Mutating a minibinder against a bacterial arylesterase

The target was an arylesterase from a Gammaproteobacteria bacterium.

Target sequence: MLKKLFIFTLLSTLISCGDTAKLQALDSNATILAFGDSLTYGTGSSRNNAYPAVLQRLTGHNIINAGIPGEISSKGLSRLPGLIHQYQPDLIIICHGANDILRKLDLNQTKHNLQQMIDNARDNNSQVILVGVPEFGLFLDTSPIYEMLAAENNIPIETDALSDILSKNSLKSDHIHPNSKGYQILAEKIELLLQQSGAIAAD

Starting binder sequence: DDVSDDELAEAREILVWLRENFPVQPGLLDPDDREVLEGLARALREYAPDGSDAGLQAAADDFSVDQLSAQYEF

A model of the two together, with the target as the first chain:
């Protein structure tokens, strides 16, 4: 029996290859909308230590925290147009779908909802980046729907930051939420992605 | 459905191995928690009745999601 577990070893090789998708440089007064659920809201830490606030300090850009704890992607899809109208963001960071995955909802429908979020943003002159969300199995592999969406839409993605953070007890406040150190790392990875895409100046 | 002693012993061996070899959720993988062992044993019965590697992977992943979804939301 235990030899079957030995074969159970998952090869966790993610080959990050090729060029980061490119964005247009943001003006110094650009507004960024951080859109998602409790991972955007900052559950497990404080609003000042949630990744949007950390990212604002790192970049100097105005970053709106539009995280709603508990939100599934279908509700986020309905909510996004009002936020786009209100804030007219130059860039939207989509970190959404974690509750769909956790509740075992149909991930084809989740992918469809995320695609419509991307379409709504682009139709209203907002650029988009994605943050990949893990499938919450024991290995915390990022759901493939995020890389599929990034490739199909030619947008930048932070594929593995959440998977890496949530795999480490020292970076978590509970079984599924980062602590302040975890949110700091998430913000730093997103800043690097924005630099690599050309949206902000490299250090 | 009641879980046999043999099924519990098998689930415990799998759980100990997972804790030693993979990044795992704290507290989900307590090999001395009977309810945890019963949950994993039921997942193994459903997804890996033949003990295949693909079935064992599916059982472990389903078990992780079930434990998290019972207690948490994002």
């Amino acid at each position: 029996m235990l030899k079957k577990l030995f074969i159970f070893t998952l090869l966790s090789t993610l080959i990050s290859c090729g060029d980061t998708a490119k964005l247009q440089a943001l003006d110094s007064n650009a507004t960024i909308l951080a859109f998602g659920d409790s991972l955007t809201y900052g559950t497990g830490s404080s609003r000042n230590n949630a990744y949007p606030a950390v990212l604002q300090r790192l970049t100097g850009h105005n970053i709106i925290n539009a995280g709603i704890p508990g939100e599934i992607s279908s509700k986020g899809l309905s909510r996004l147009p009002g936020l786009i109208h209100q804030y007219q963001p130059d860039l939207i960071i989509i970190c959404h779908g974690a509750n769909d995955i956790l509740r075992k909802l149909d991930l084809n429908q989740t992918k469809h909802n995320l695609q419509q979020m991307i379409d709504n943003a682009r139709d209203n002159n907002s650029q988009v980046i994605l943050v990949g969300v893990p499938e919450f199995g024991l290995f915390l592999d990022t759901s493939p729907i995020y890389e599929m969406l990034a490739a199909e839409n030619n947008i930048p993605i932070e594929t593995d930051a959440l998977s890496d953070i949530l795999s480490k007890n020292s970076l978590k406040s509970d079984h599924i939420h980062p602590n302040s150190k975890g949110y700091q790392i998430l913000a730093e990875k997103i800043e690097l992605l924005l630099q690599q895409s050309g949206a902000i100046a490299a250090d | 459905d009641d879980v046999s002693d043999d099924e519990l012993a098998e689930a415990r061996e799998i759980l100990v191995w997972l804790r030693e070899n993979f990044p795992v959720q704290p507290g989900l993988l307590d090999p001395d928690d009977r309810e945890v062992l019963e949950g994993l044993a039921r997942a193994l019965r459903e997804y890996a009745p033949d003990g295949s590697d693909a079935g064992l992977q599916a059982a472990a992943d389903d078990f992780s999601v079930d434990q998290l979804s019972a207690q948490y939301e994002f």

Every structure and binding outcome described here was predicted by computation, and none was measured in an experiment.

The first trial made the mutation W17→N, which was predicted to diminish binding. In the starting design, W17 on the binder's first helix rested against L5 of the target. With asparagine there, the binder could not be placed with confidence. A small polar amide covers a leucine poorly compared with a broad indole ring, so lost hydrophobic contact was a plausible cause. The starting design remained the incumbent, the best design so far.

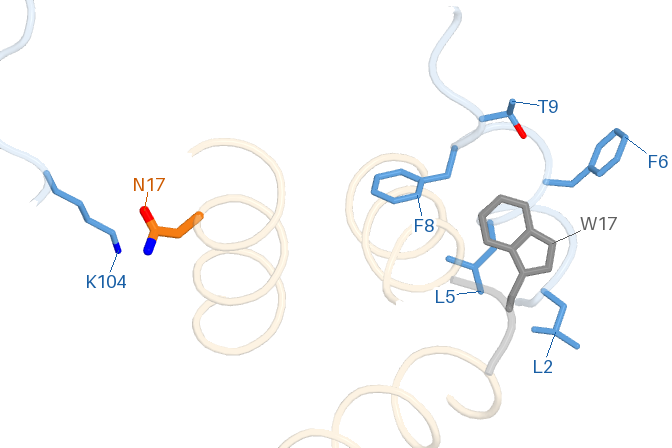
W17→N, with the variant laid onto the earlier pose near target L2, L5, F6, F8, T9 and K104, showing the old side chain in gray, the new one in orange and target residues in blue. In every panel, a dashed line is a polar contact in that particular model; a bond that most other predictions lack is treated as absent in the text.

Trial 2 combined D53→N/E73→Q, and predicted binding was weaker. Binder D53, on the fourth helix, had only grazed target K4, while E73, in the C-terminal tail, had lain against target G70. The variant had no reliable pose. Each mutation removed a negative charge while roughly preserving shape, so electrostatics may have mattered, but their effects could not be separated. Neither was kept.

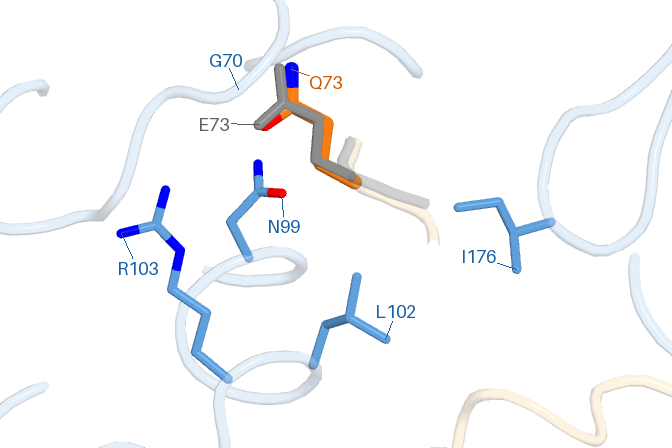
E73→Q, shown with target G70, N99, L102, R103 and I176.

In trial 3, L68→F was predicted to destabilize the complex. The leucine, on the binder's fourth helix, had packed against target I176, and the phenylalanine variant gave no dependable arrangement. Both side chains are hydrophobic, which suggested a problem of fit: a rigid ring may not settle where a branched leucine did. The incumbent stood.

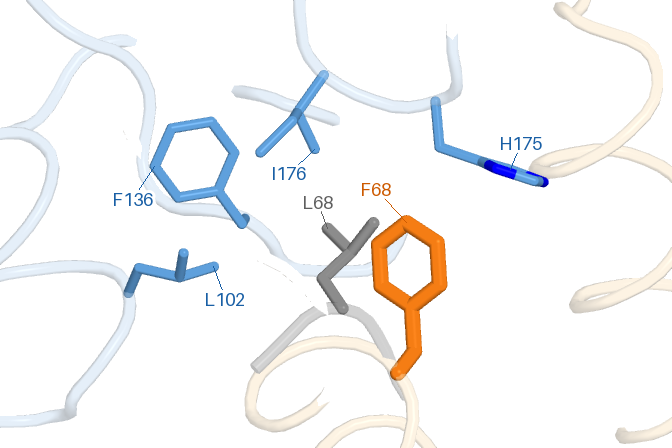
L68→F beside target L102, F136, H175 and I176.

Trial 4 introduced L56→F/D62→P, both on the fourth helix, and the pair was predicted to diminish binding. Binder L56 had brushed target L5, and D62 had formed a salt bridge with target K104. The new pose was too uncertain to read. Proline cannot supply that charge and tends to disrupt helices, making it a reasonable suspect, although the larger side chain at 56 may have contributed. Both mutations were dropped.

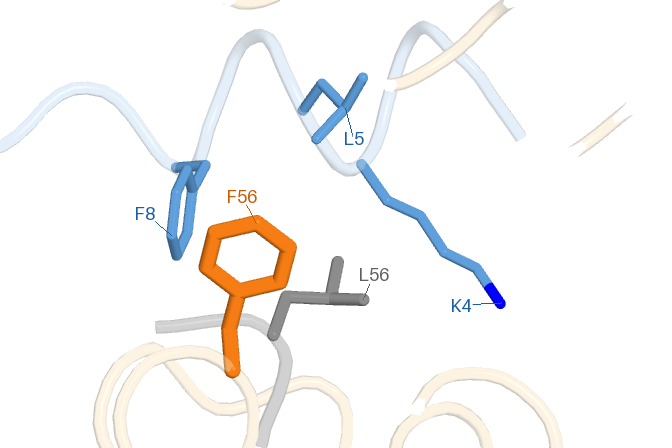
L56→F, with the variant superimposed on the earlier pose near target K4, L5 and F8.

With Q25→N in trial 5, predicted binding was again weaker. Q25, on the binder's second helix, had made only glancing contact with target L140, K172 and H175, and the variant yielded no trustworthy pose. Asparagine keeps the amide but holds it closer to the backbone. Reach may therefore have mattered, though such faint contacts explained little. The glutamine stayed.

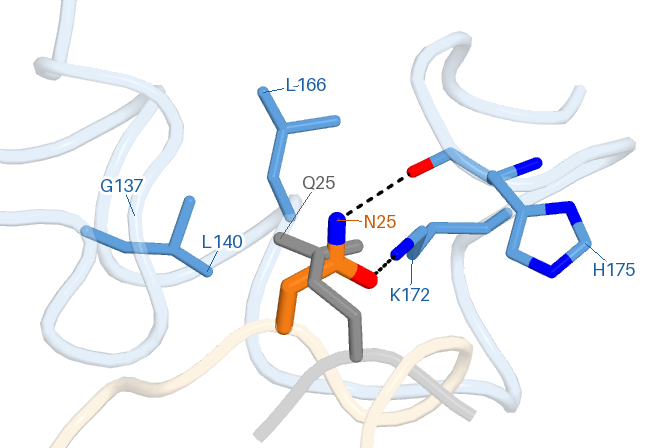
Q25→N among target G137, L140, L166, K172 and H175.

Trial 6 tested Q57→I, which was predicted to destabilize the complex. From the binder's fourth helix, Q57 had leaned on target F139; after the mutation, the binder's position was uncertain. Isoleucine might seem a natural partner for an aromatic ring, but it branches near the backbone and may have been unable to lie along the ring as glutamine did. The starting design was still the incumbent.

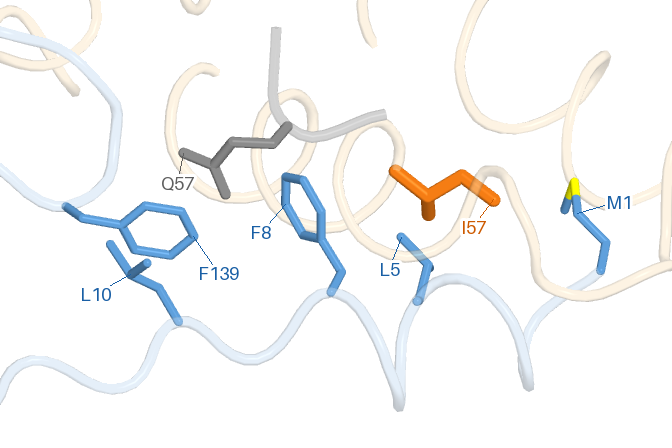
Q57→I, with the variant overlaid on the earlier pose alongside target M1, L5, F8, L10 and F139.

The mutation in trial 7, S64→L, was predicted to boost binding greatly. The serine, on the fourth helix, had hydrogen-bonded to the backbone of target F136 and touched G137 and L138. Leucine gave up the hydrogen bond and packed on G137. Elsewhere, binder Q25 gained contact with target D174, and binder D62 made a backbone hydrogen bond to target K104. Glycine leaves the target's backbone open to close packing, and leucine favors a helix more than serine does, so better coverage and a steadier helix may have outweighed the lost bond. This variant became the incumbent.

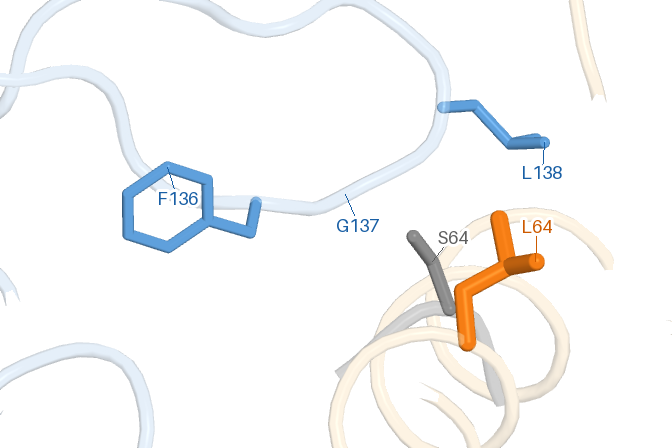
S64→L next to target F136, G137 and L138.

Trial 8 added Q57→R/L68→S to that design, and predicted binding was much weaker. Binder Q57 had been resting on target F139, and L68 on target I176, but the variant had no credible pose. Serine would remove most of the hydrophobic surface at 68, while arginine would bring bulk and charge to 57. Both positions had already resisted other substitutions, so either could have been responsible. The pair was discarded.

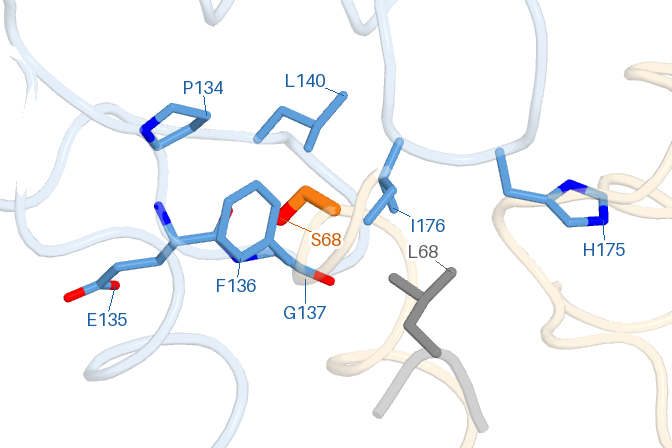
L68→S, with the variant placed on the earlier pose near target P134, E135, F136, G137, L140, H175 and I176.

In trial 9, R45→A left predicted binding essentially unchanged. This position on the binder's third helix had no persistent contact with the target as either arginine or alanine, consistent with a side chain that contributed little to the interface. The incumbent kept its arginine.

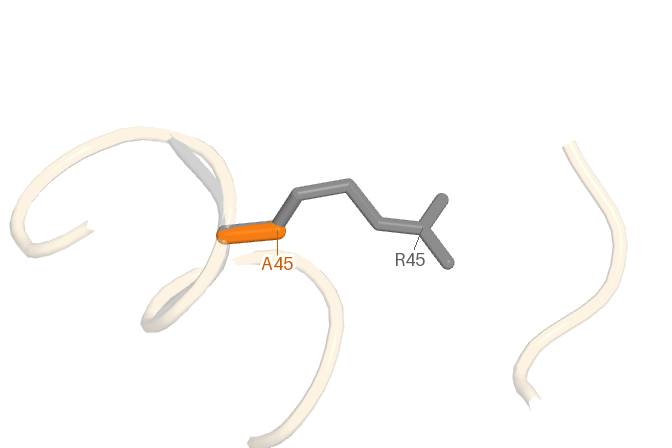
R45→A, with the old binder laid onto the new pose and no target residue near enough to draw.

Trial 10 paired R19→K/Y47→D, and together they were predicted to stabilize the complex. Neither position, on the binder's first and third helices respectively, touched the target steadily before or after. The differences appeared on the second helix: binder V24 settled against target S167 and N169, and Q25 left target D174 and H175 and hydrogen-bonded to the backbone of F136. The mutations may have acted indirectly by shifting that helix, but the contacts did not reveal how, or which one mattered. Both were carried into the new incumbent.

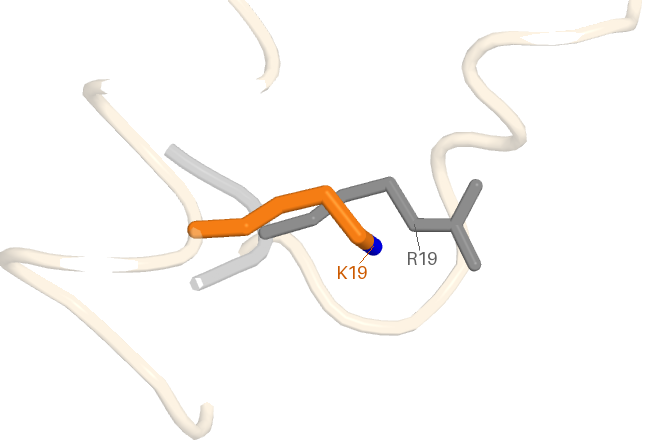
R19→K, with no target residue close enough to be shown.

For D66→A, in trial 11, predicted binding was far weaker. D66, on the fourth helix, had formed a salt bridge with target K104, whereas alanine made no lasting contact. Binder V24 also lost target S167 and N169, and Q25 lost its bond to the target's F136 backbone. New contacts, from binder P23 to target S167 and from binder Q25 and L68 to target H175, evidently did not compensate. The charge pair seemed to help hold the wider interface in position, and the aspartate was retained.

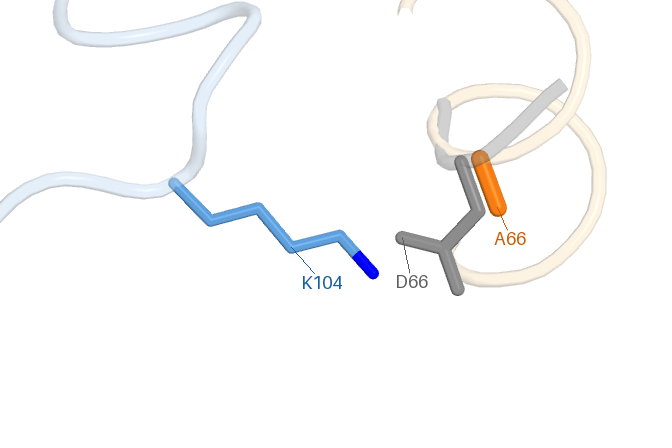
D66→A opposite target K104.

Trial 12 made the mutation P26→M, which was predicted to boost binding. In the incumbent, this proline on the second helix packed against target L138. Methionine kept that partner, and binder A60 came into contact with it too. A longer, flexible hydrophobic side chain may have fitted around the leucine more closely, and removing proline may also have relaxed the backbone. The variant took over as the incumbent.

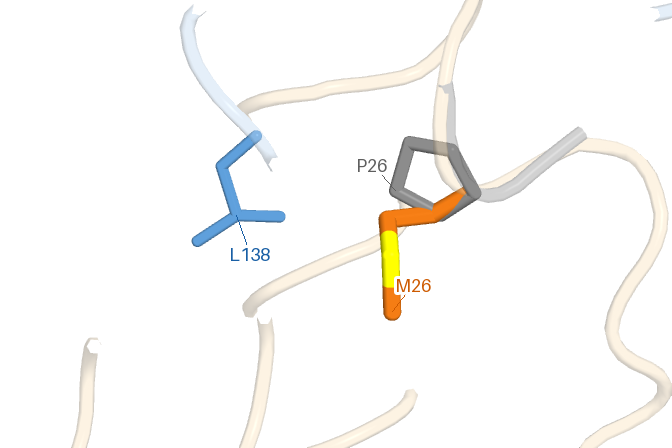
P26→M against target L138.

Next, trial 13 tried Q25→M/A60→M, which was predicted to destabilize the complex severely. By then, binder Q25 hydrogen-bonded to the backbone of target F136 and G137 and packed on L138 and L140. Methionine, lacking the amide, kept only the L140 contact. On the fourth helix, A60 had touched target L138, but M60 found no steady partner. Lost hydrogen bonding and a poor fit at 60 were both plausible causes, and neither mutation was adopted.

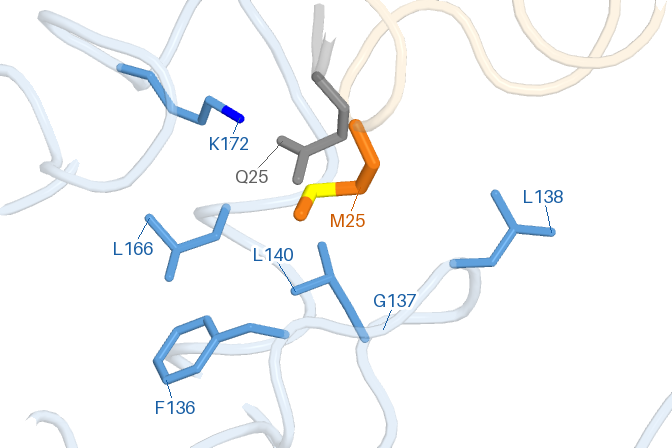
Q25→M with target F136, G137, L138, L140, L166 and K172.

In trial 14, M26→Q/L68→F was predicted to diminish binding sharply. Binder M26 had packed on target L138, and L68 on target I176; the variant could not be positioned reliably. Phenylalanine at 68 had been unfavorable on its own in the starting design. A polar glutamine beside the target's leucine may have added to the cost, but its share was unknown. The incumbent was unchanged.

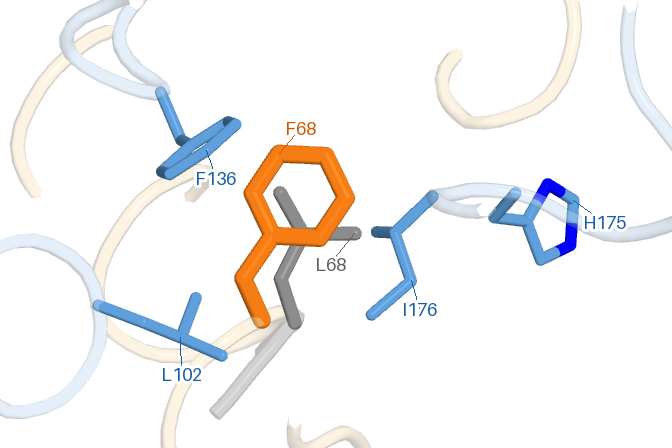
L68→F near target L102, F136, H175 and I176.

Trial 15 brought in F22→L/L28→G, in loops on either side of the binder's second helix, and predicted binding was much weaker. L22 still touched target L138 and F139, as the phenylalanine had. G28 replaced the leucine's packing on target H175 with a backbone hydrogen bond. Although binder D61 gained packing on target L138, Q25 lost that contact and its hydrogen bonds to the target's F136 and G137 backbone. A smaller side chain at 22, a more flexible backbone at 28, or both may have unseated the helix between them. The mutations were not kept.

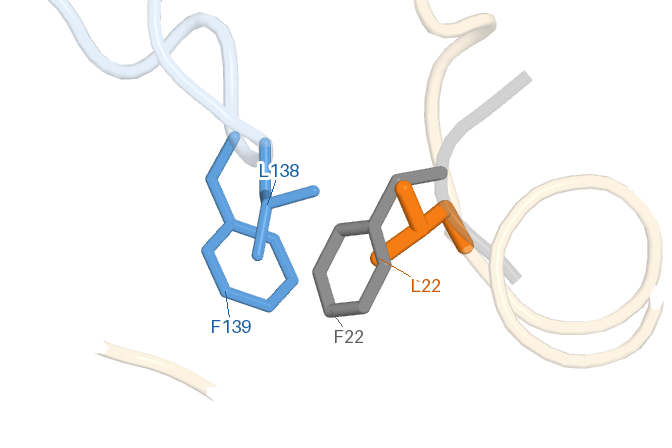
F22→L, with the old binder laid onto the new pose beside target L138 and F139.

The best design overall was the one from trial 12, carrying R19→K/P26→M/Y47→D/S64→L. Its predicted binding was far stronger than that of the starting design, and its interface was modelled with confidence.

Final binder sequence: DDVSDDELAEAREILVWLKENFPVQMGLLDPDDREVLEGLARALREDAPDGSDAGLQAAADDFLVDQLSAQYEF

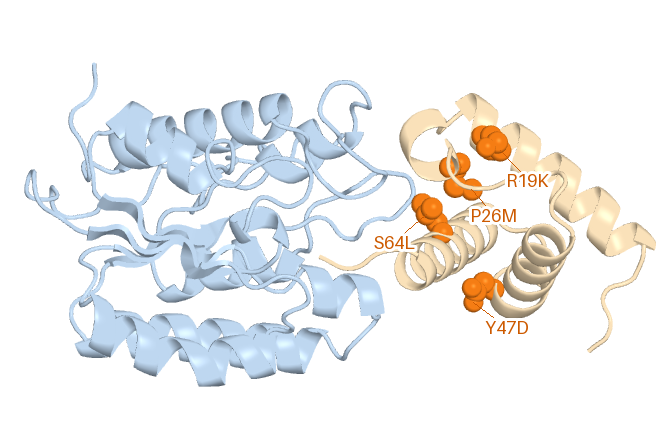
The whole final complex, with the target in pale blue, the binder in pale orange and side chains that differ from the start as orange spheres.

For this target, the predictions favored hydrophobic cover over the loop from F136 to L140, especially G137 and L138. Binder L64 and M26 each improved predicted binding there as single mutations, joining L18, F22 and A60. The same loop offered backbone hydrogen bonds to binder Q25 and D61, while binder Q57 lay against its F139. Beyond the loop, the predictions favored an acidic residue at binder position 66 to pair with target K104, and leucine at 68 against target I176. Away from the interface, K19 and D47 were favored as a pair.

The binder's C-terminal region supplied much of the remaining modelled interface, though these residues were never varied. V65 and S69 met target L102, and Y72 covered target D174 to I176. F74 nestled among target L39, A98, L102, F136 and I176, with backbone hydrogen bonds to target G70 and N99.

The predictions argued against removing the charge at binder position 66, putting phenylalanine at 68 or isoleucine at 57, and shortening W17 or Q25 to asparagine. With less certainty, because the mutations came in pairs, they also disfavored proline at 62, serine at 68, methionine at 25 or 60, and smaller side chains at 22 and 28. Above all, they favored well-fitted hydrophobic side chains around target G137 and L138, with the Q25 hydrogen bonds and the D66 salt bridge left intact.